Side-chain swaps in a nanobody against ferredoxin-thioredoxin reductase

The target is the catalytic chain of ferredoxin-thioredoxin reductase from Sargassaceae.

Target sequence: MTLKKSESFYDCIKAMQQFAETYAKQTNTFFSLDPSITSIIITGLATYKDRYKVPLCPCRNYHNEEAEIELNYWICPCISMRERKECHCKLFVQPTESYASKSQKISLDTIYKNL

Starting nanobody, numbered sequentially along the chain: EVQLLESGGGLVQPGGSLRLSCAASGFEFRLFAMSWVRQAPGKGPEWVSGIDQFLGDTYYADSVQGRFTISRDNSKNTLYLQMNSLRAEDTAVYYCARNKPLEFEDPDARLNYLSRGQGTLVTVSS

Modelled complex:
Amino acid sequence: MTLKKSESFYDCIKAMQQFAETYAKQTNTFFSLDPSITSIIITGLATYKDRYKVPLCPCRNYHNEEAEIELNYWICPCISMRERKECHCKLFVQPTESYASKSQKISLDTIYKNL
Amino acid sequence: EVQLLESGGGLVQPGGSLRLSCAASGFEFRLFAMSWVRQAPGKGPEWVSGIDQFLGDTYYADSVQGRFTISRDNSKNTLYLQMNSLRAEDTAVYYCARNKPLEFEDPDARLNYLSRGQGTLVTVSS
């Protein structure tokens, strides 16, 4: 398979994968039972990081991305995750939620397979 | 349960316009790329247009470039196709489809949708 994305995009995928695993451990949160959800969100974070140099939450509509970056409310981990452990993307899931796995790991192979 | 419900098809004269809609439910609409696929009588499926979910990049088959416009409204869970300057060869059943991220950058993957609707018929005839 010939990859059509730039090397910087794939560097962003690696960075977001490492961030997600580290932050899940730090906050005692877990990934979704459906690893395709985890993969999609990491891809979205990487897309925004590659384009805007910061990983804006991929689950929001932005009127003006640059203005949102200045406010720092929606750069992952967003304000709701930082303050209440509420990740509305379902990237970081509280262990009490029915859709939580027991995993804090996701391989690059898994992410690439869902591209 | 994933549901995709197309509407807006009908009979129109050549040169006319139609706007198709697709109401989506049962999944997180904003997380998926979306597309339109059509199938003319007696022919195989043809990918028409796609729209990515994160940056909103749009893609078109050469046969519709400049005449059709794909758009999405994530607040209404709705996909649209504005079809202008319609031709007889545009006659087909048009299907709304749900796709994986970045699928439209690979031309060989454009028909590999995850799910599709039941379609809406567009007939372009004098």

All structures and binding effects here are computed rather than measured.

Step 1. The swaps are L31Y and K100D, and predicted binding is far weaker than at the start. The binder's L31, in CDR1, rests against target helix residues I40 and I41, while its K100, in CDR3, only grazes target K113, N114 and L115. The variant cannot be placed reliably. Tyrosine may be too bulky beside the isoleucines, though the charge reversal could also matter.

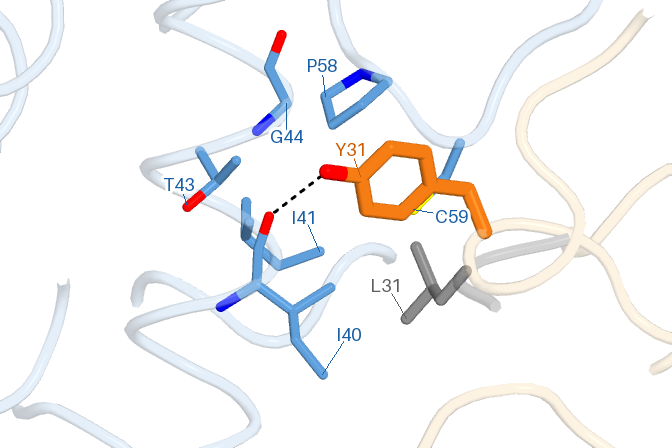
L31Y beside target I40 and I41, with the old side chain gray, the new one orange and target residues blue. Each close-up shows one of several predicted models, with close polar atoms joined by dashes; the text counts only contacts that most of the models share.

Step 2. Per the model, R30S with F32Y probably lowers affinity sharply. In the starting CDR1, R30 lies against target C59 and F32 against target I40. Serine would lack arginine's reach, but the variant has no trustworthy bound structure to check this against. The start remains the best design so far.

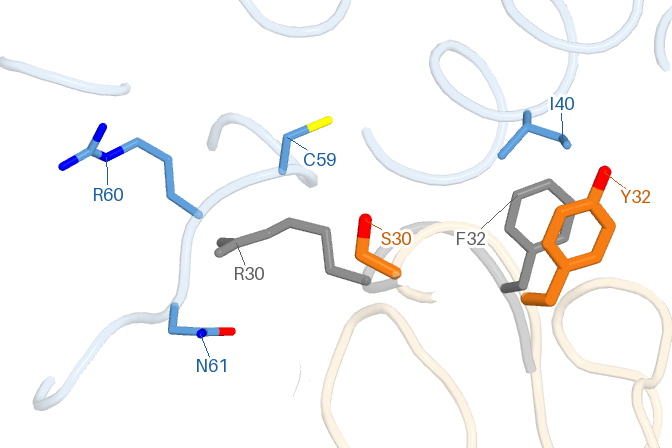
R30S and F32Y with target I40, C59, R60 and N61.

Step 3. For F32Y with L102F, the computed verdict is a gain. Binder position 32 touches target I40 either way. In CDR3, L102 meets only target K5, whereas F102 also reaches F9, T43 and L115. The ring plausibly fills a largely nonpolar patch better than leucine, although neither swap is tested alone. Both carry forward, and this tolerance of Y32 makes R30S the likelier culprit in step 2.

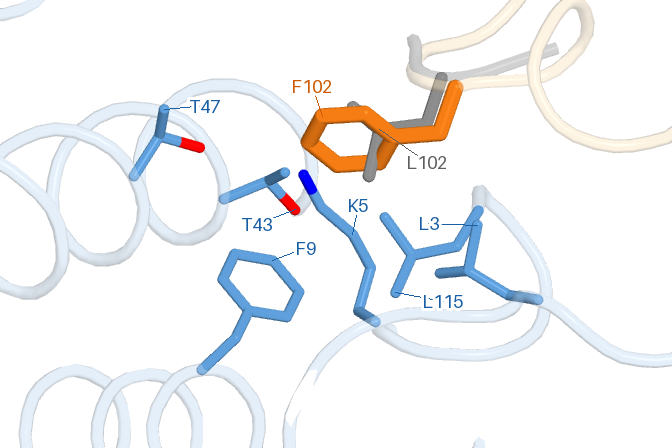
L102F among target K5, F9, T43 and L115.

Step 4. In the R30L, F102Y variant, the modelled hold on the target is far weaker than in the best design so far. Binder R30 now hydrogen-bonds to target N61 and the P58 backbone, which a leucine side chain cannot do. Tyrosine would bring a hydroxyl into the greasy surroundings of binder F102. Either could explain why no dependable binding mode emerges.

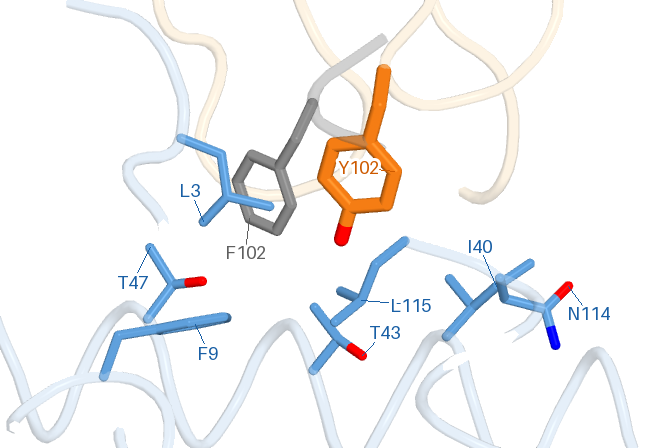
F102Y with target F9, T43 and L115.

Step 5. Introducing L31V and F54E greatly decreases predicted affinity and leaves the binder's placement uncertain. F54, in CDR2, covers target T43, G44, T47 and P58 and has a backbone hydrogen bond to target Y48. A helix glycine leaves room for a flat ring, and burying a carboxylate there is probably costly. Valine may also fall short of target I40 and I41.

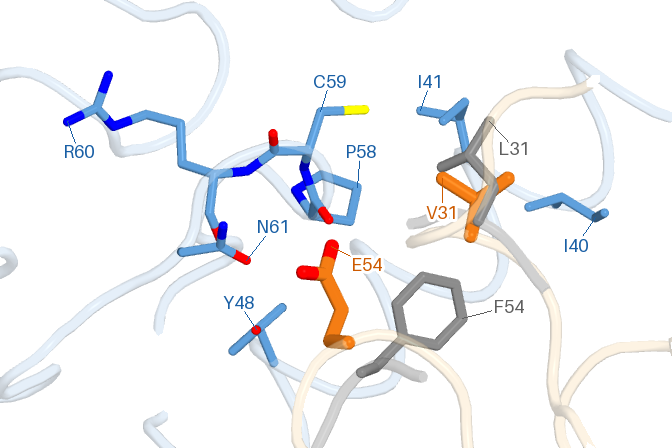
F54E and L31V laid onto the earlier design's pose, near target I40, I41, Y48 and P58.

Step 6. P101S with F102Q is predicted to be unfavorable. Binder P101 sits against target I40 and T43, but serine merely brushes target L115. Glutamine gives up the ring's packing, retaining only glancing contact with target T43 and L115. Binder E105 also loses its salt bridge to target K5, against which binder E103 now settles. Polar side chains seem poor substitutes in this part of CDR3.

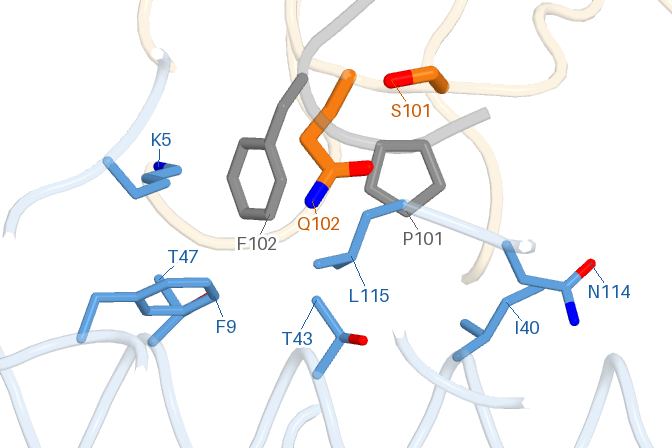
F102Q and P101S with target K5, F9, I40, T43 and L115.

Step 7. With F54I and E105W, the predicted binding call is much weaker than the best design so far, and no convincing complex forms. Branched isoleucine probably cannot reproduce the ring's fit over target G44 and P58. Tryptophan, meanwhile, removes the charge that pairs with target K5. The two effects cannot be separated.

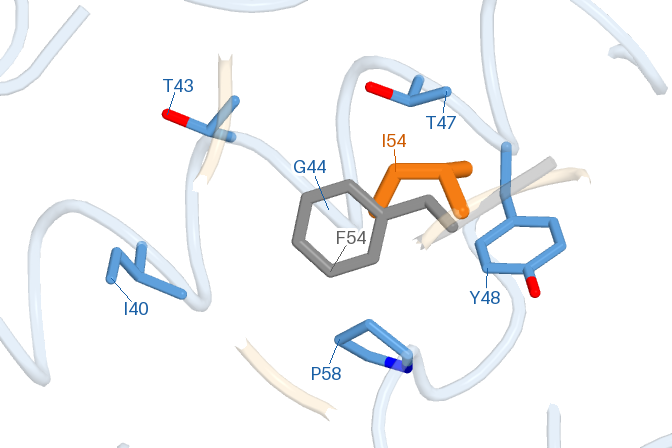
F54I laid onto the earlier design's pose, beside target T43, G44, T47 and P58.

Step 8. According to the model, Y32M with D106V probably cuts affinity severely. Binder Y32 leans on target I40, while D106 in CDR3 hardly reaches target T2. Position 32 may need a rigid ring, but these modest contacts don't explain so large a drop, and the variant's geometry is unresolved.

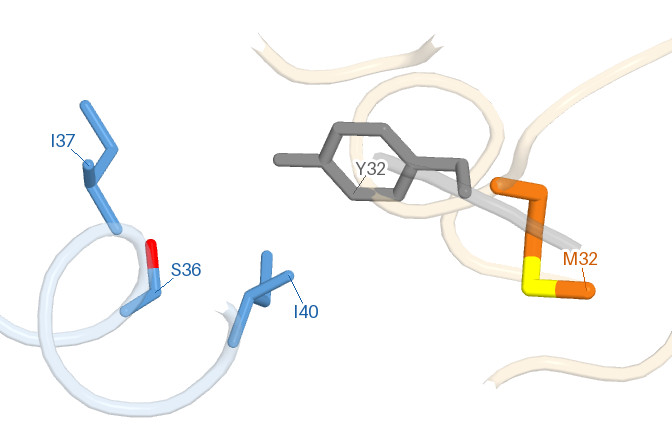
Y32M near target S36, I37 and I40.

Step 9. For L31E with E105D, the computed verdict is a heavy loss, with no reliable placement. Glutamate would put a charge against the target's hydrophobic I40 and I41. Aspartate keeps the charge at binder position 105 but has less reach toward target K5. The first looks like the harsher change, judging from chemistry alone.

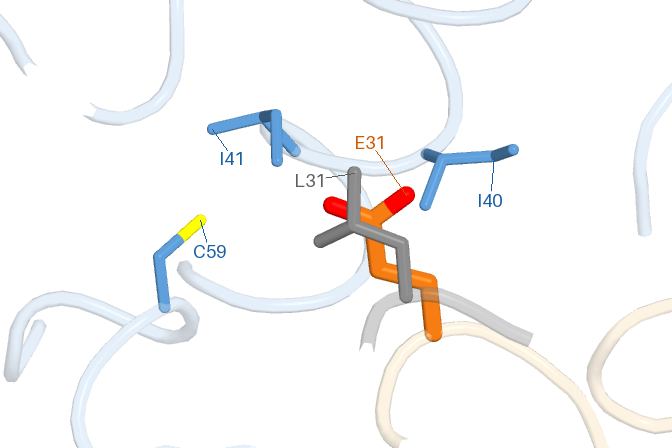
L31E beside target I40, I41 and C59.

Step 10. In the E28I, A109R variant, the predicted hold on the target is stronger. Position 28 in CDR1 has no lasting target contact before or after. Neither does A109 in CDR3, but arginine there hydrogen-bonds to the backbone of target L115, the last residue of the chain. That added reach is a plausible cause, though E28I could contribute indirectly. Both swaps join the best design so far.

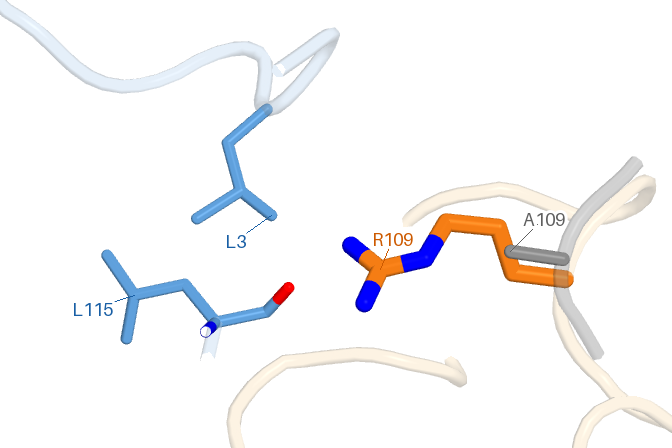
A109R with target L3 and L115.

Step 11. Introducing F54I and L55T decreases expected affinity steeply. Binder L55 now lies along target T47, Y48 and R51, next to the patch under binder F54. Two shorter, beta-branched residues probably cover this helix face poorly, though the modelled complex is too uncertain to show their contacts.

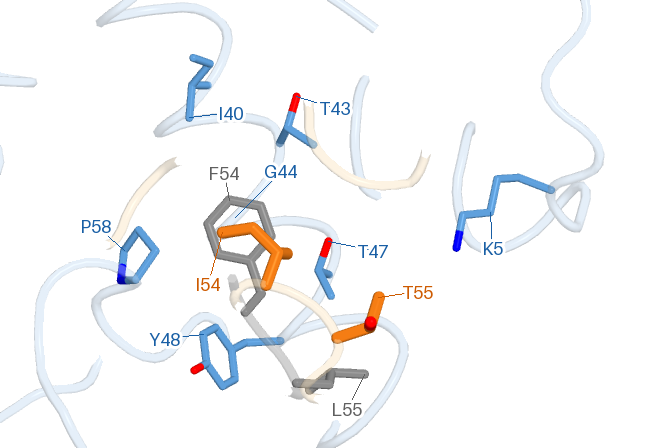
F54I and L55T laid onto the earlier design's pose, near target G44, T47, Y48 and P58.

Step 12. R30E with P101S is computed to be strongly unfavorable. Binder R30 hydrogen-bonds to target Y48, N61 and the R60 backbone, but glutamate keeps only the packing against target C59. Serine loses proline's contact with target L115. The binder shifts, bringing its I28 onto target C59 and C89 and pulling its F102 off target K5, F9 and T43. Losing arginine's hydrogen-bond donors may unseat the wider interface, though P101S could share the blame.

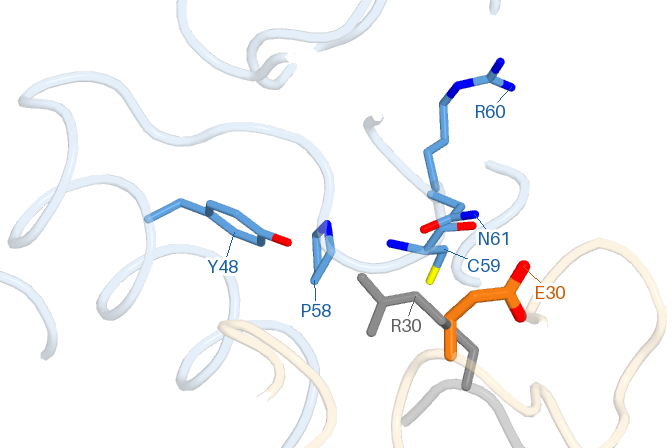
R30E with target Y48, C59, R60 and N61.

Step 13. The swaps are Y32F and D108E, and predicted binding improves on the best design so far. The binder's ring at 32 still touches target I40 without its hydroxyl, and neither acid at CDR3 position 108 holds a target contact. Elsewhere, binder R30 gains a hydrogen bond to the target P58 backbone, and binder K100 leaves target N114. The swapped residues' own contacts don't explain the gain. Both swaps are kept.

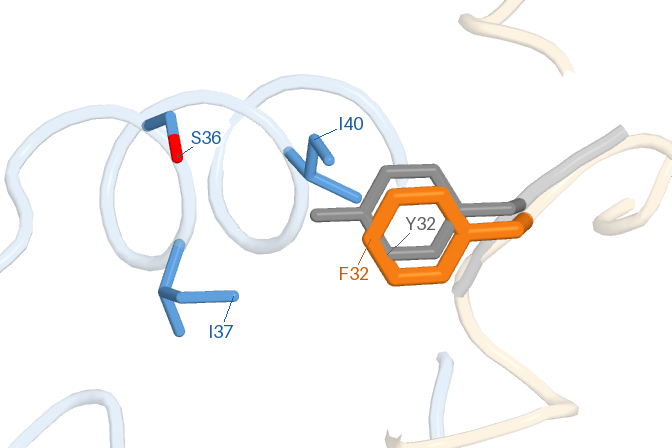
Y32F beside target S36, I37 and I40.

Step 14. Per the model, P101Y with F102V probably lowers affinity a great deal. Binder P101 touches target I40, T43 and L115, and binder F102 spans target L3, K5, F9, T43 and L115. Tyrosine hydrogen-bonds to target K5 and rests against it and T43, but valine makes no sustained contact, and binder L31 loses target I41. A ring one position earlier apparently cannot replace the one at 102.

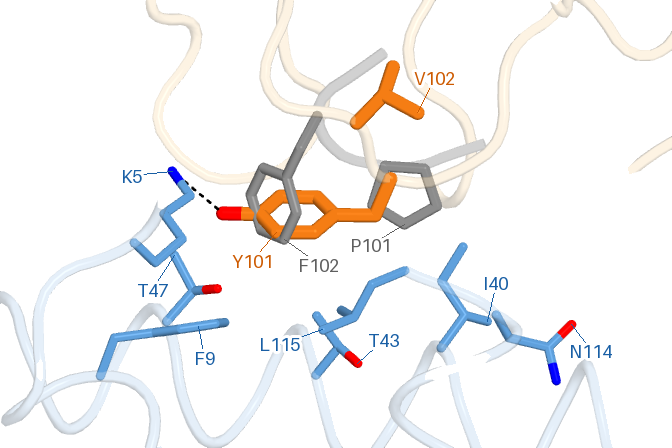
P101Y and F102V among target K5, F9, I40, T43 and L115.

Step 15. For R30K with R109A, the predicted verdict is a large loss. Lysine keeps the target P58 backbone bond and C59 contact but drops the bonds to target Y48, R60 and N61. Alanine forfeits the bond to target L115, and binder F102 slips off target L3. The contacts suggest that position 30 uses arginine's broad array of donors as well as its charge, though both swaps may cost something.

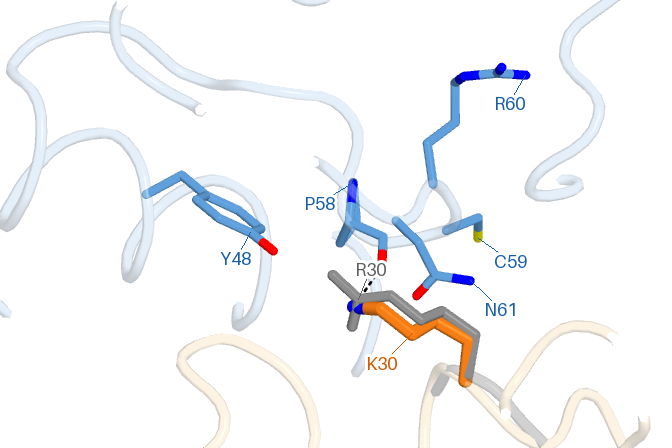
R30K with target Y48, P58, C59, R60 and N61.

Step 16. In the L55S, R109F variant, the modelled hold is far weaker, and the binder finds no well-defined position. Serine is probably too small to replace leucine against target T47, Y48 and R51. A phenylalanine side chain cannot donate arginine's hydrogen bond to the target L115 backbone.

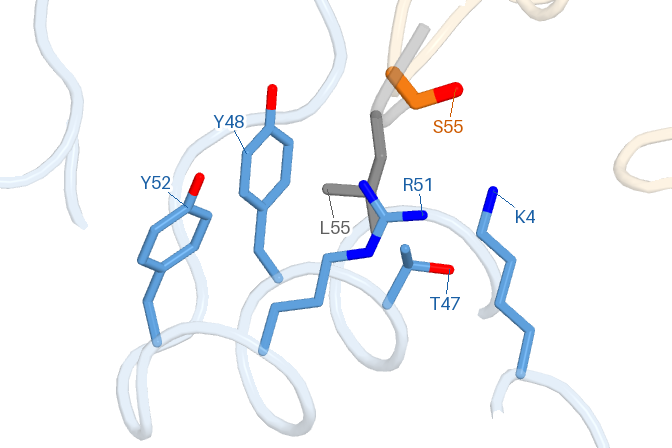
L55S near target T47, Y48 and R51.

Step 17. Introducing F54M and F102L greatly decreases computed affinity. Methionine keeps target G44, T47 and P58 and lies against Y48, but loses T43. Leucine retains only target K5 and L115. Binder N74 loses its hydrogen bond to target N61, and binder E105 trades its salt bridge for contacts with target L3 and K4. Hydrophobicity alone seems insufficient, so ring shape probably matters at one or both sites.

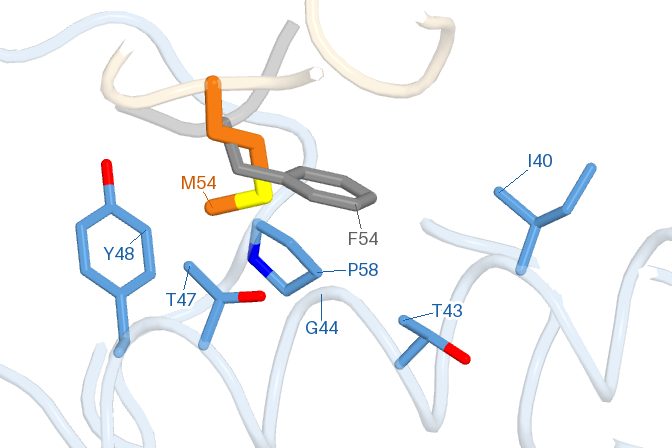
F54M beside target T43, G44, T47, Y48 and P58.

Step 18. R30S with F102Y is predicted to be highly unfavorable, and no credible bound arrangement results. Serine is too short to bridge target Y48 and the P58 to N61 loop as arginine does, and tyrosine again adds a hydroxyl near target F9 and L115. F102Y only appears alongside a swap at binder R30, so its own cost is unknown.

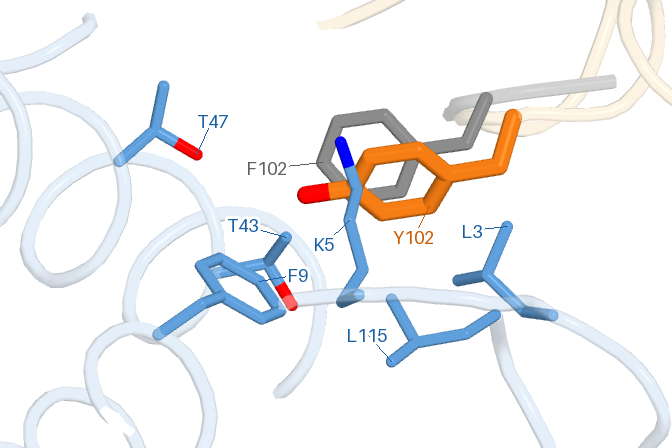
F102Y laid onto the earlier design's pose, among target L3, K5, F9, T43 and L115.

The best design overall comes from step 13. It differs from the start by E28I, L102F, D108E and A109R, with position 32 back at phenylalanine. It is predicted to bind far better than the start, and its interface is modelled with confidence.

Final sequence: EVQLLESGGGLVQPGGSLRLSCAASGFIFRLFAMSWVRQAPGKGPEWVSGIDQFLGDTYYADSVQGRFTISRDNSKNTLYLQMNSLRAEDTAVYYCARNKPFEFEDPERRLNYLSRGQGTLVTVSS

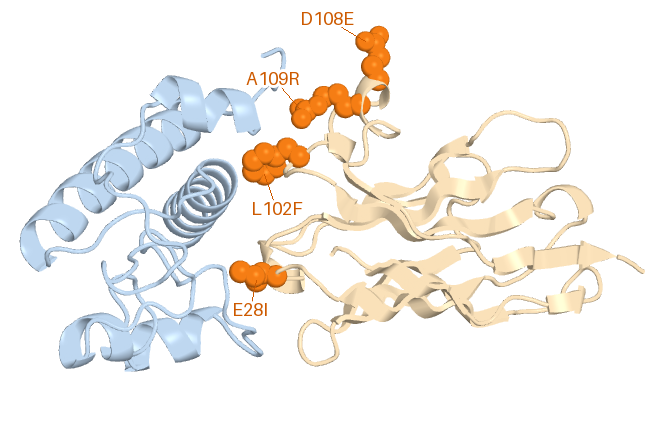
The whole final complex, with the target pale blue, the binder pale orange and side chains that differ from the start as orange spheres.

For this target, the predictions favor a nonpolar core built around two binder phenylalanines. F54 covers target T43, G44, T47 and P58, and F102 gathers target L3, K5, F9, T43 and L115. Around them, the favored binder residues are leucine at 31 against target I40 and I41, an aromatic ring at 32 against target I40, leucine at 55 along target T47, Y48 and R51, and proline at 101 against target I40, T43 and L115.

The favored polar contacts center on binder R30, which hydrogen-bonds to target Y48 and the P58 to N61 loop. Binder N74, in the framework, also bonds to target N61, binder E105 pairs with target K5, and binder R109 reaches the target L115 backbone. Binder I28 and E108 have no evident contact role.

The predictions argue against charged or small polar residues in the core, aliphatic replacements for the two central rings, and replacing binder R30, even with lysine. Because every swap comes paired with another, each of these preferences is an inference from the contacts and the pattern across variants.